Designing a minibinder for a Bacillales ferredoxin domain protein

The target is a (2Fe-2S) ferredoxin domain-containing protein from Bacillales.

Target sequence: MDLEGRSDHFLMCHGKSCTRKGAEAVTNVIRETLAERDPAKTVHTTKTWCNGQCKHGPIVILYPKGTWYRSLTPILAKQLVLATLQQQPFFNHRFYRYTKGRFQKENDPKEG

The site spans the target's strand residue R70, a helix bearing I75, L76, K78 and Q79, a loop containing F90 to H93, and a tail from E106 to G112. The binder has 83 residues and three helices.

Starting binder sequence: GYLSLDEVYDLFADKTKELEKKYGKKYEKAAEQFVAENNKVMQKYYIRRQKIIADAAKKGEKASKEDIDKADEDFEKDIKKLL

Predicted structure:
């Protein structure tokens, strides 16, 4: 594996809670979609242990952008991969973003 | 008033289950269409809110409460229309 040709990296949480909530199905769809739609292999994937967000699992992180996605389903994960390959932001189920050198929680309408 | 993100995502999950039961073998297409609509609503909201905050910051100001409240209200209306 050579990272020099990669533009994006999915970190898929496989901590115990995320696995129980369906992380395997999410990972399978991400990898199957990339196998079909990313022949140039511009996107790398890694299964990780717990990332500290277990109650919101399954968690997927898009690096180096630093965006975190919660409560993913296989369908949401497929759409996330497709948006990533098109270099389009994906907002649905995003709960952290990284801007100006800091992680910022997504604005919650109820919280202001 | 306003829905929290937890409530929004719970409502999305409930709708996805409804589509799954209603369409069976057509589930993937119907759910993909619903997710695409969700994505547009979420994108519209966050881009609008971020622009309001960024525009005010360029003037050395805090974002107008009226502008933020309007964006949050329109978002809730859009979510209810989806569901």
């Amino acid at each position: 594996m050579d990272l020099e040709g990669r533009s994006d990296h999915f970190l898929m949480c496989h901590g115990k809670s995320c696995t129980r909530k369906g992380a395997e199905a999410v990972t399978n769809v991400i990898r199957e979609t990339l196998a079909e739609r990313d022949p140039a292999k511009t996107v790398h994937t890694t299964k990780t242990w717990c990332n500290g967000q277990c109650k919101h699992g399954p968690i997927v992180i898009l690096y180096p952008k630093g965006t975190w996605y919660r409560s993913l389903t296989p369908i949401l994960a497929k759409q996330l991969v497709l948006a990533t390959l098109q270099q389009q932001p994906f907002f649905n189920h995003r709960f952290y973003r990284y801007t100006k050198g800091r992680f910022q929680k997504e604005n919650d309408p109820k919280e202001g | 008033g306003y829905l929290s993100l937890d409530e929004v995502y719970d409502l999305f999950a409930d709708k996805t289950k409804e589509l799954e039961k209603k369409y069976g073998k057509k589930y993937e297409k119907a759910a993909e269409q619903f997710v695409a609509e969700n994505n547009k609503v979420m994108q519209k909201y966050y881009i609008r809110r971020q622009k309001i905050i960024a525009d005010a910051a360029k003037k050395g100001e805090k974002a107008s409460k009226e502008d933020i409240d309007k964006a949050d209200e329109d978002f809730e209306k859009d979510i209810k229309k989806l569901l």

All complexes here are computer models, so the binding outcomes drawn from them are predictions, not measurements. Each variant is made from the running best, initially the starting binder, and compared with it. Mutations always refer to the binder.

1. What happens when D6T and Y9T in helix 1 are combined with Y27V in helix 2? The variant is predicted to bind far more weakly. Beforehand, D6 forms a salt bridge with target R70, while Y9 lies against target R70 and H93 and hydrogen-bonds to the H93 backbone. Y27 has no steady partner. Threonine offers neither the charge nor the ring, a plausible cause, although the variant's placement is uncertain.

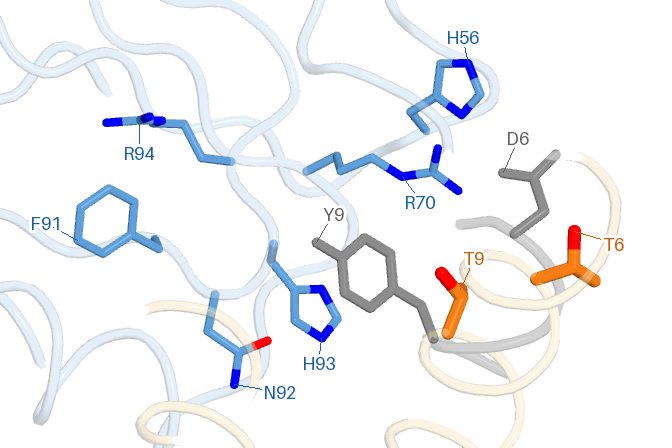
D6T and Y9T are overlaid on the earlier pose near target R70 and H93, with old side chains gray, new ones orange and target residues blue. Each close-up shows one of several predicted models, with close polar atoms joined by dashes; the description keeps to bonds found in a majority of the models.

2. How does the binder fare with Y9L and V35N? It is far less likely to bind, by the model, and has no reliable pose. Leucine lacks the hydroxyl of Y9, and asparagine puts a polar group where V35, in helix 2, meets target I75, L76 and Q79. Either change could be responsible.

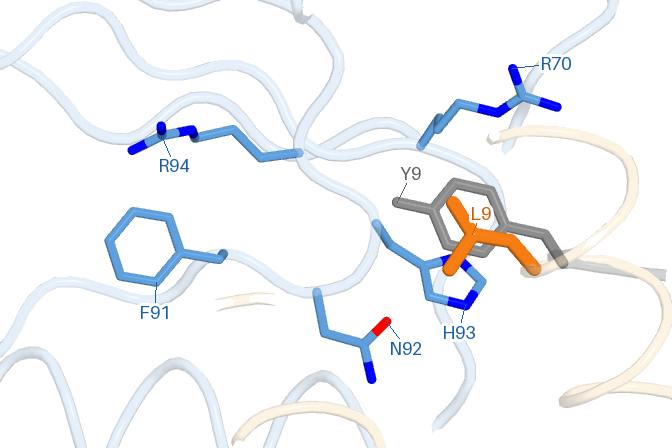
Y9L is overlaid on the earlier pose beside target R70, H93 and R94.

3. What do N39L in helix 2 and F75L in helix 3 do? The pair is predicted to be harmful. In the running best, N39 sits against target F90 and N92, and F75 against target P109. Losing a polar amide or a ring against proline may matter, but the new contacts cannot be trusted.

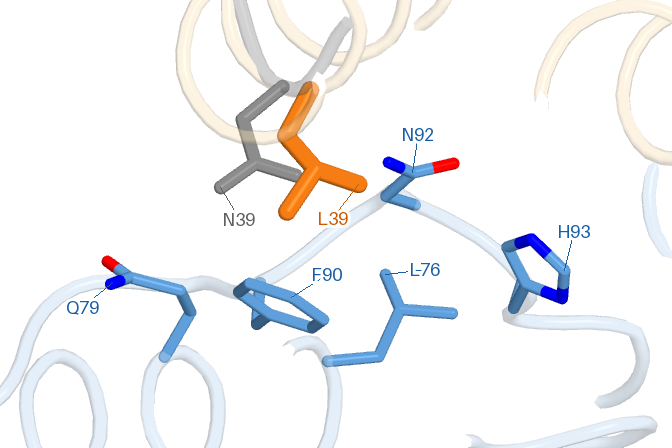
N39L is superimposed on the earlier pose near target F90 and N92.

4. What follows from S4Y, Y45F and F75W? Binding is predicted to be weaker, with no dependable arrangement of the complex. S4, just before helix 1, originally touches target K110, while Y45 in helix 2 and F75 meet target P109. Added bulk might crowd the target's tail, though no mutation can be singled out.

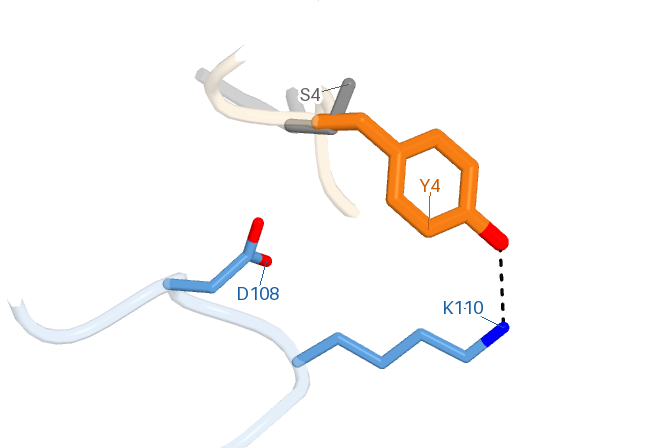
S4Y is shown with target D108 and K110.

5. What does N39Y do alone? It is predicted to be very harmful. The model cannot place this variant with confidence, but the space beside target F90 and N92 appears to suit a compact amide better than a large ring.

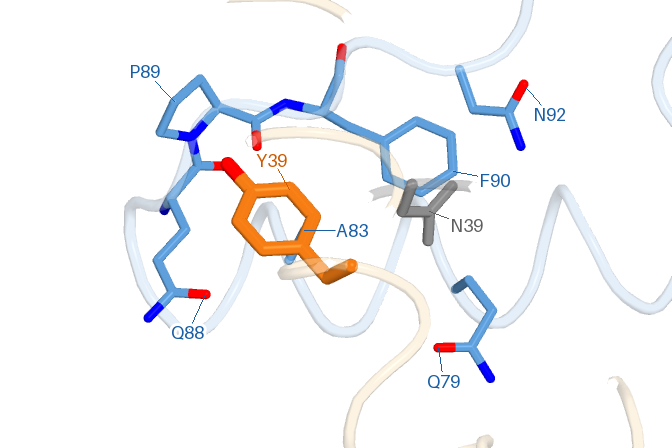
N39Y is laid onto the earlier pose near target Q79, F90 and N92.

6. How does Y9R fare by itself? The variant is far less likely to bind, by the model, and its pose is unresolved. Arginine removes the ring lying against target R70 and H93, and may also repel R70. Loss of the tyrosine is the simpler inference, since it fits the threonine and leucine variants too.

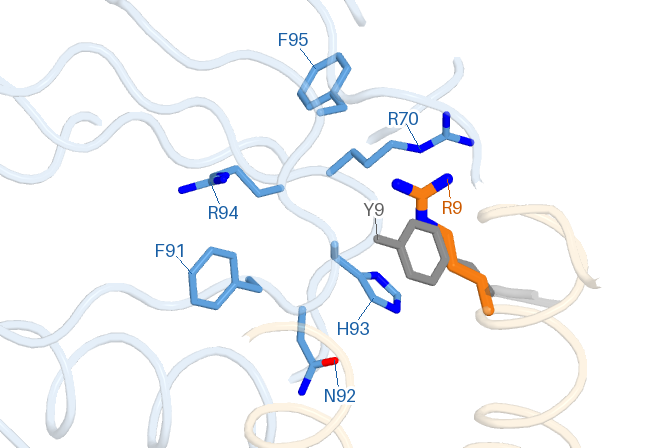
Y9R appears among target R70, H93 and R94.

7. What is the effect of Y45M with R49T, both in helix 2? The variant is predicted to bind more weakly. Y45 normally rests on target P109, and R49 hydrogen-bonds to target N107 and the G112 backbone. Methionine has no ring and threonine is probably too short to reach, but there is no trustworthy pose to confirm either explanation.

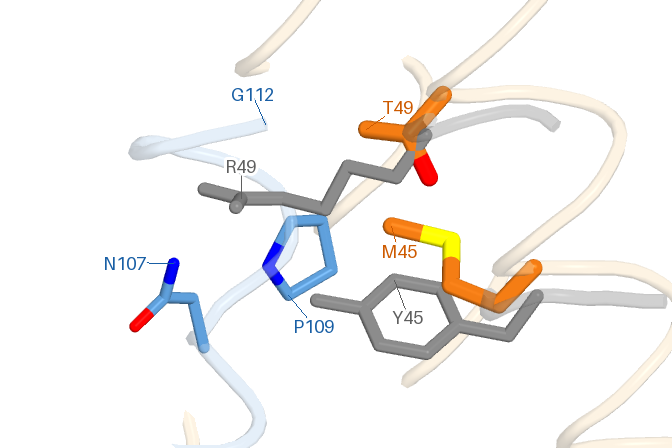
Y45M and R49T are shown with target N107, P109 and G112.

8. What about S4D with M42K? Together they are predicted to be very harmful, leaving the binder's position unclear. S4 adjoins target K110, and M42 in helix 2 lies against target F91 and N92. Burying a lysine's charge there could be costly, although its effect cannot be separated from that of S4D.

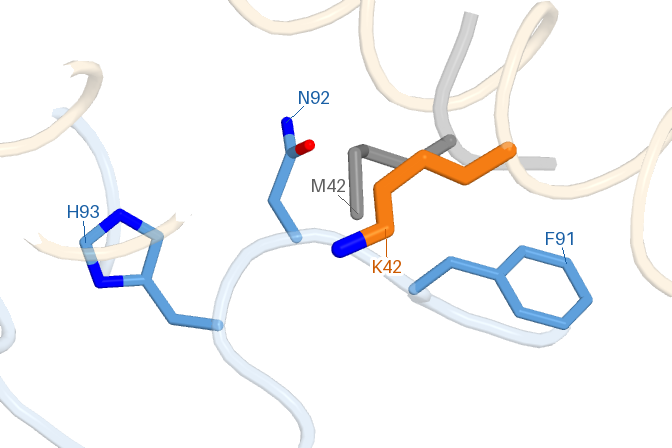
M42K is shown beside target F91, N92 and H93.

9. What does N38T in helix 2 do? It is predicted to be helpful, and this variant becomes the running best. N38 only grazes target N92, whereas T38 hydrogen-bonds to it, suggesting that a short side chain with a hydroxyl has the geometry this spot needs. The gain comes even though binder Y2 loosens from target P109 and binder E32 loses its salt bridge to target K78.

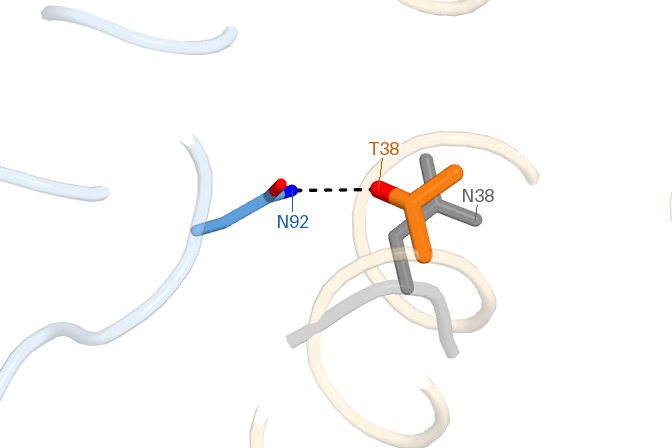
N38T is shown beside target N92.

10. How do Y2R, Y9S and A13H affect the design? It is predicted to bind far more weakly, with no settled pose. Beforehand, Y2 only brushes target P109 and K110, as A13 does target S71 and H93. Y9 is more involved, contacting target R70 and H93 and bonding to the R94 backbone. Its loss is the likeliest cause, given variant 6.

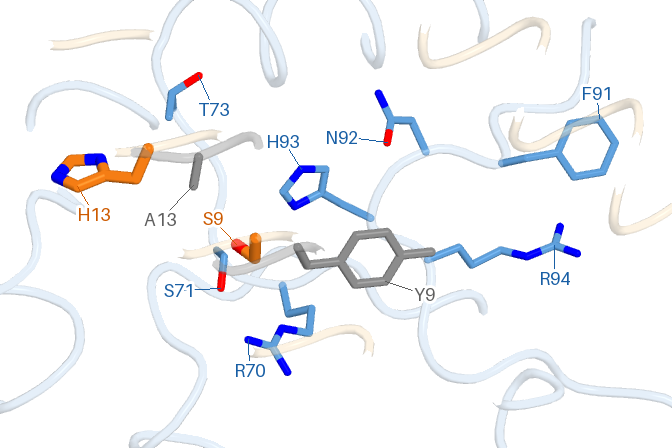
Y9S and A13H are overlaid on the earlier pose near target R70, S71 and H93.

11. What comes of L5W, Y9S and N39W? The variant is far less likely to bind, by the model, and its contacts are uncertain. Besides removing Y9, it puts large rings where L5, in helix 1, meets target E106, D108 and P109, and where N39 now hydrogen-bonds to target N92. Crowding may compound the loss of the tyrosine.

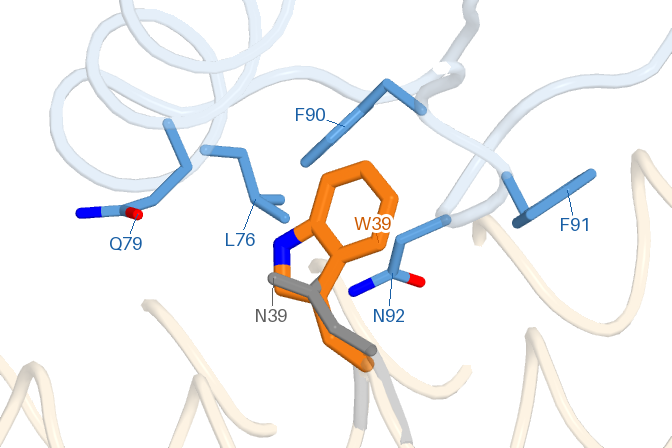
N39W is superimposed on the earlier pose near target L76, F90 and N92.

12. What happens with D6A and A13L in helix 1? The combination is predicted to be very harmful. Alanine cannot keep the salt bridge from D6 to target R70, and leucine adds bulk close to target S71 and H93. Both are plausible costs, and no reliable complex is available to distinguish them.

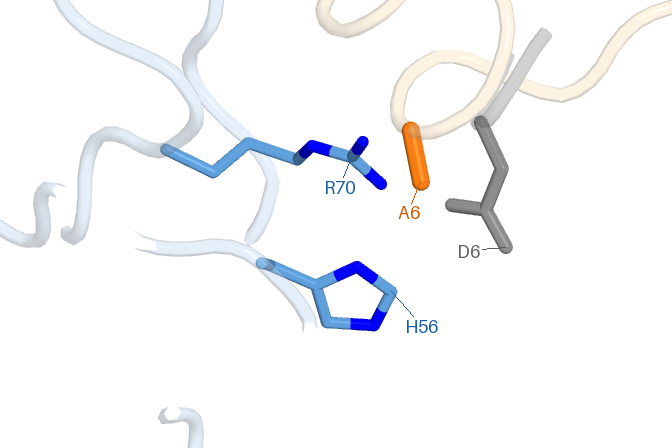
D6A is laid onto the earlier pose beside target H56 and R70.

13. What does D69H in helix 3 do? The variant is predicted to bind more weakly. Neither side chain has a lasting contact with the target, and binder R49 even gains a hydrogen bond to the backbone of target G112. The contacts do not explain this result.

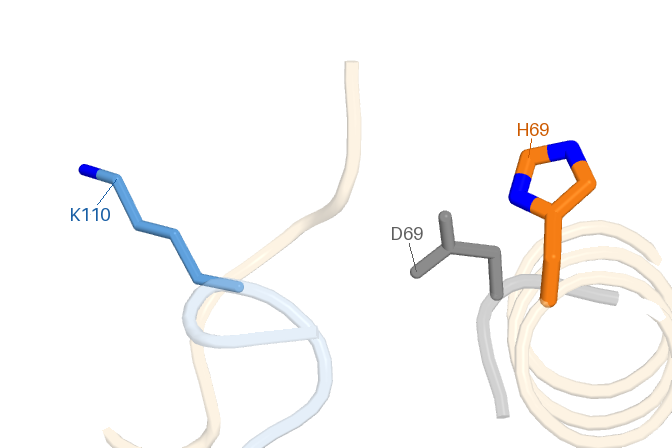
D69H is shown with target K110.

14. How does the binder fare with F12T, Q43K and Y45W? It is more likely to bind, by the model, and all three mutations enter the running best. In helix 1, T12 hydrogen-bonds to target H93, which F12 simply leans on. In helix 2, K43 keeps the contact with target F91, and W45 lies against target N107 where Y45 meets P109. Elsewhere, binder A31 reaches target I75, E32 regains target K78, and V35 trades target I75 for F90, while N39 loses its hydrogen bond and M42 its packing with target N92. The new bond and broader ring may both contribute, but neither is tested alone.

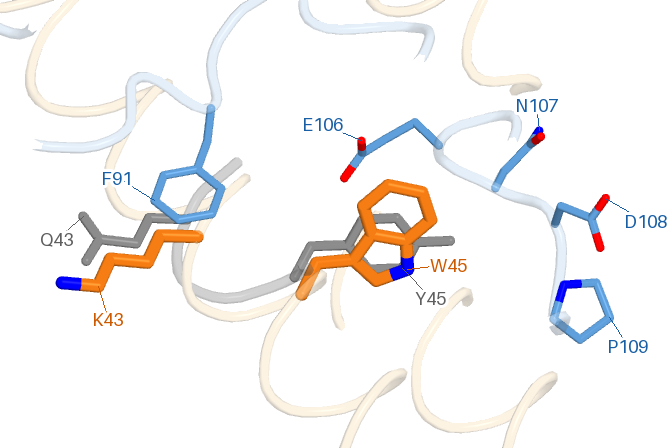
Y45W and Q43K are shown with target F91, N107 and P109.

15. What is the effect of G24S with T38D? Binding is predicted to be far weaker. Position 24, in a binder loop, has no steady target contact before or after. D38 still touches target N92 but lacks the hydrogen bond of T38, and binder Y9 loses its bond to the backbone of target H93. These losses may outweigh the added packing by binder L5 and V35, though replacing a loop glycine could also cost something.

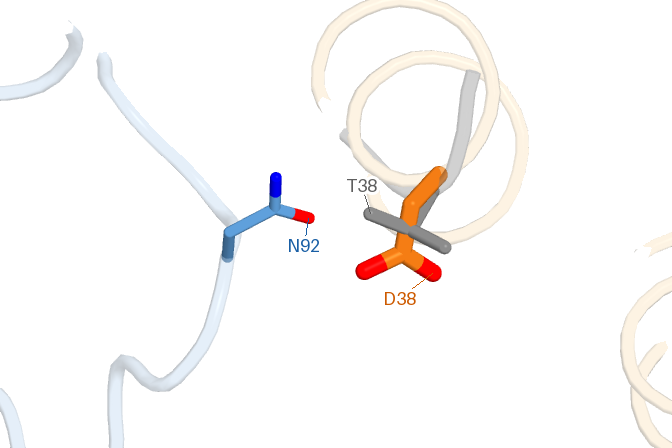
T38D appears next to target N92.

16. What do T38S, K40A and R48E in helix 2 do? They are predicted to be harmless but bring no clear gain, so the running best stays. S38 preserves the hydrogen bond to target N92, supporting the idea that the hydroxyl is what counts. Positions 40 and 48 have no regular partner either way, and new packing by binder Y2, L5 and T16 yields no evident net benefit.

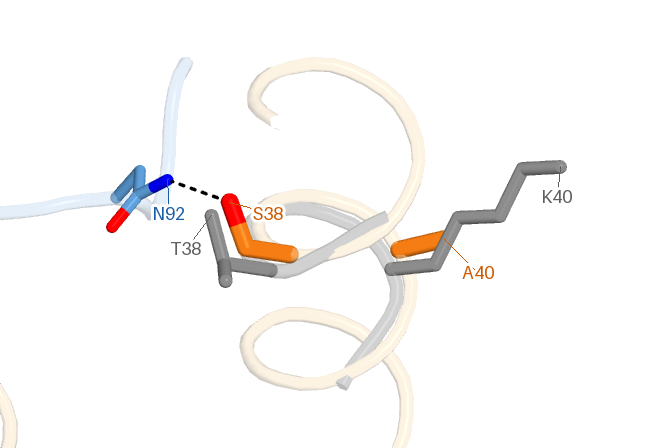
T38S and K40A are shown with target N92.

17. What follows from I47Y in helix 2 and K77N in helix 3? The variant is predicted to bind more tightly and becomes the running best. Y47 reaches target F91, whereas I47 has no steady contact by this stage, and position 77 remains unengaged. Binder L5 also regains target D108, and V35 regains target I75. Packing between the aromatic rings is a likely explanation, although K77N may contribute.

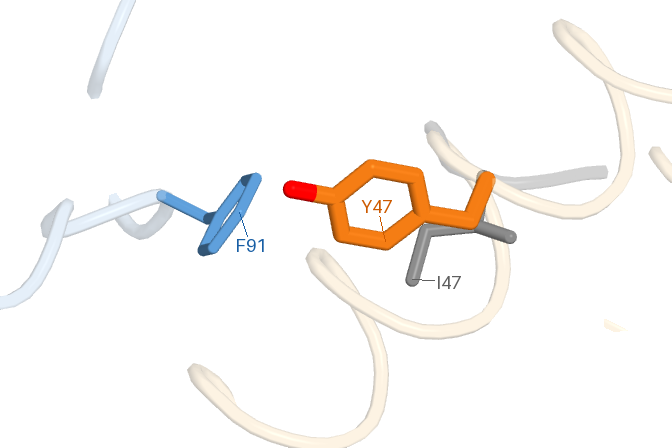
I47Y is shown beside target F91.

18. What about K17R in helix 1 with D72N in helix 3? The pair is predicted to be helpful and is carried forward. R17 touches target T73, as K17 does. N72 keeps the contact with target P109 and adds a hydrogen bond to its backbone, plausibly because an amide can donate to a carbonyl and a carboxylate cannot. Binder E20 also gains hydrogen bonds to target T73 and the I75 backbone, and L5 returns to target P109, so the benefit could come from either mutation.

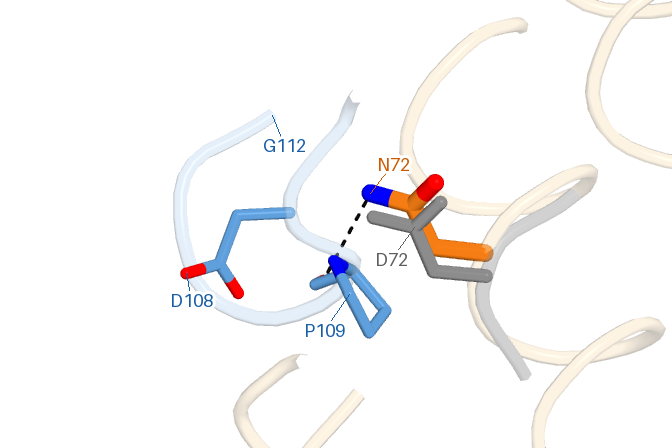
D72N is shown with target D108, P109 and G112.

The best design overall is variant 18, which carries F12T, K17R, N38T, Q43K, Y45W, I47Y, D72N and K77N. By the model, it is far more likely to bind than the starting design, and its interface is predicted with confidence.

Final binder sequence: GYLSLDEVYDLTADKTRELEKKYGKKYEKAAEQFVAETNKVMKKWYYRRQKIIADAAKKGEKASKEDIDKANEDFENDIKKLL

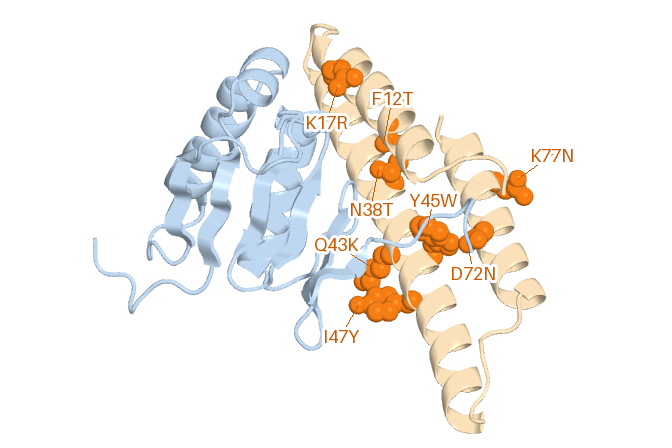
The whole final complex shows the target in pale blue, the binder in pale orange and the side chains that differ from the start as orange spheres.

For this target, the predictions favor a binder that combines small polar side chains with aromatic packing around the target's F90 to H93 loop. The clearest evidence, from single mutations, supports tyrosine at binder position 9 against target R70 and H93, and threonine at 38 and asparagine at 39 beside target N92. Serine also appears acceptable at 38.

Other preferences are inferred from combined mutations and modeled contacts. They point to an acid at binder position 6 for target R70, threonine at 12 for target H93, and a small hydrophobic side chain at 35 for target I75 and L76. Target F91 is served by methionine at 42 and an aromatic ring at 47. Along the target's tail, the favored design uses leucine at 5, rings at 45 and 75, and hydrogen bond donors at 49 and 72.

The predictions disfavor replacing binder Y9, putting a bulky residue at 39 and, for unexplained reasons, D69H. With less certainty, they also argue against removing the charge at 6, shortening R49, or placing aspartate at 38 or lysine at 42.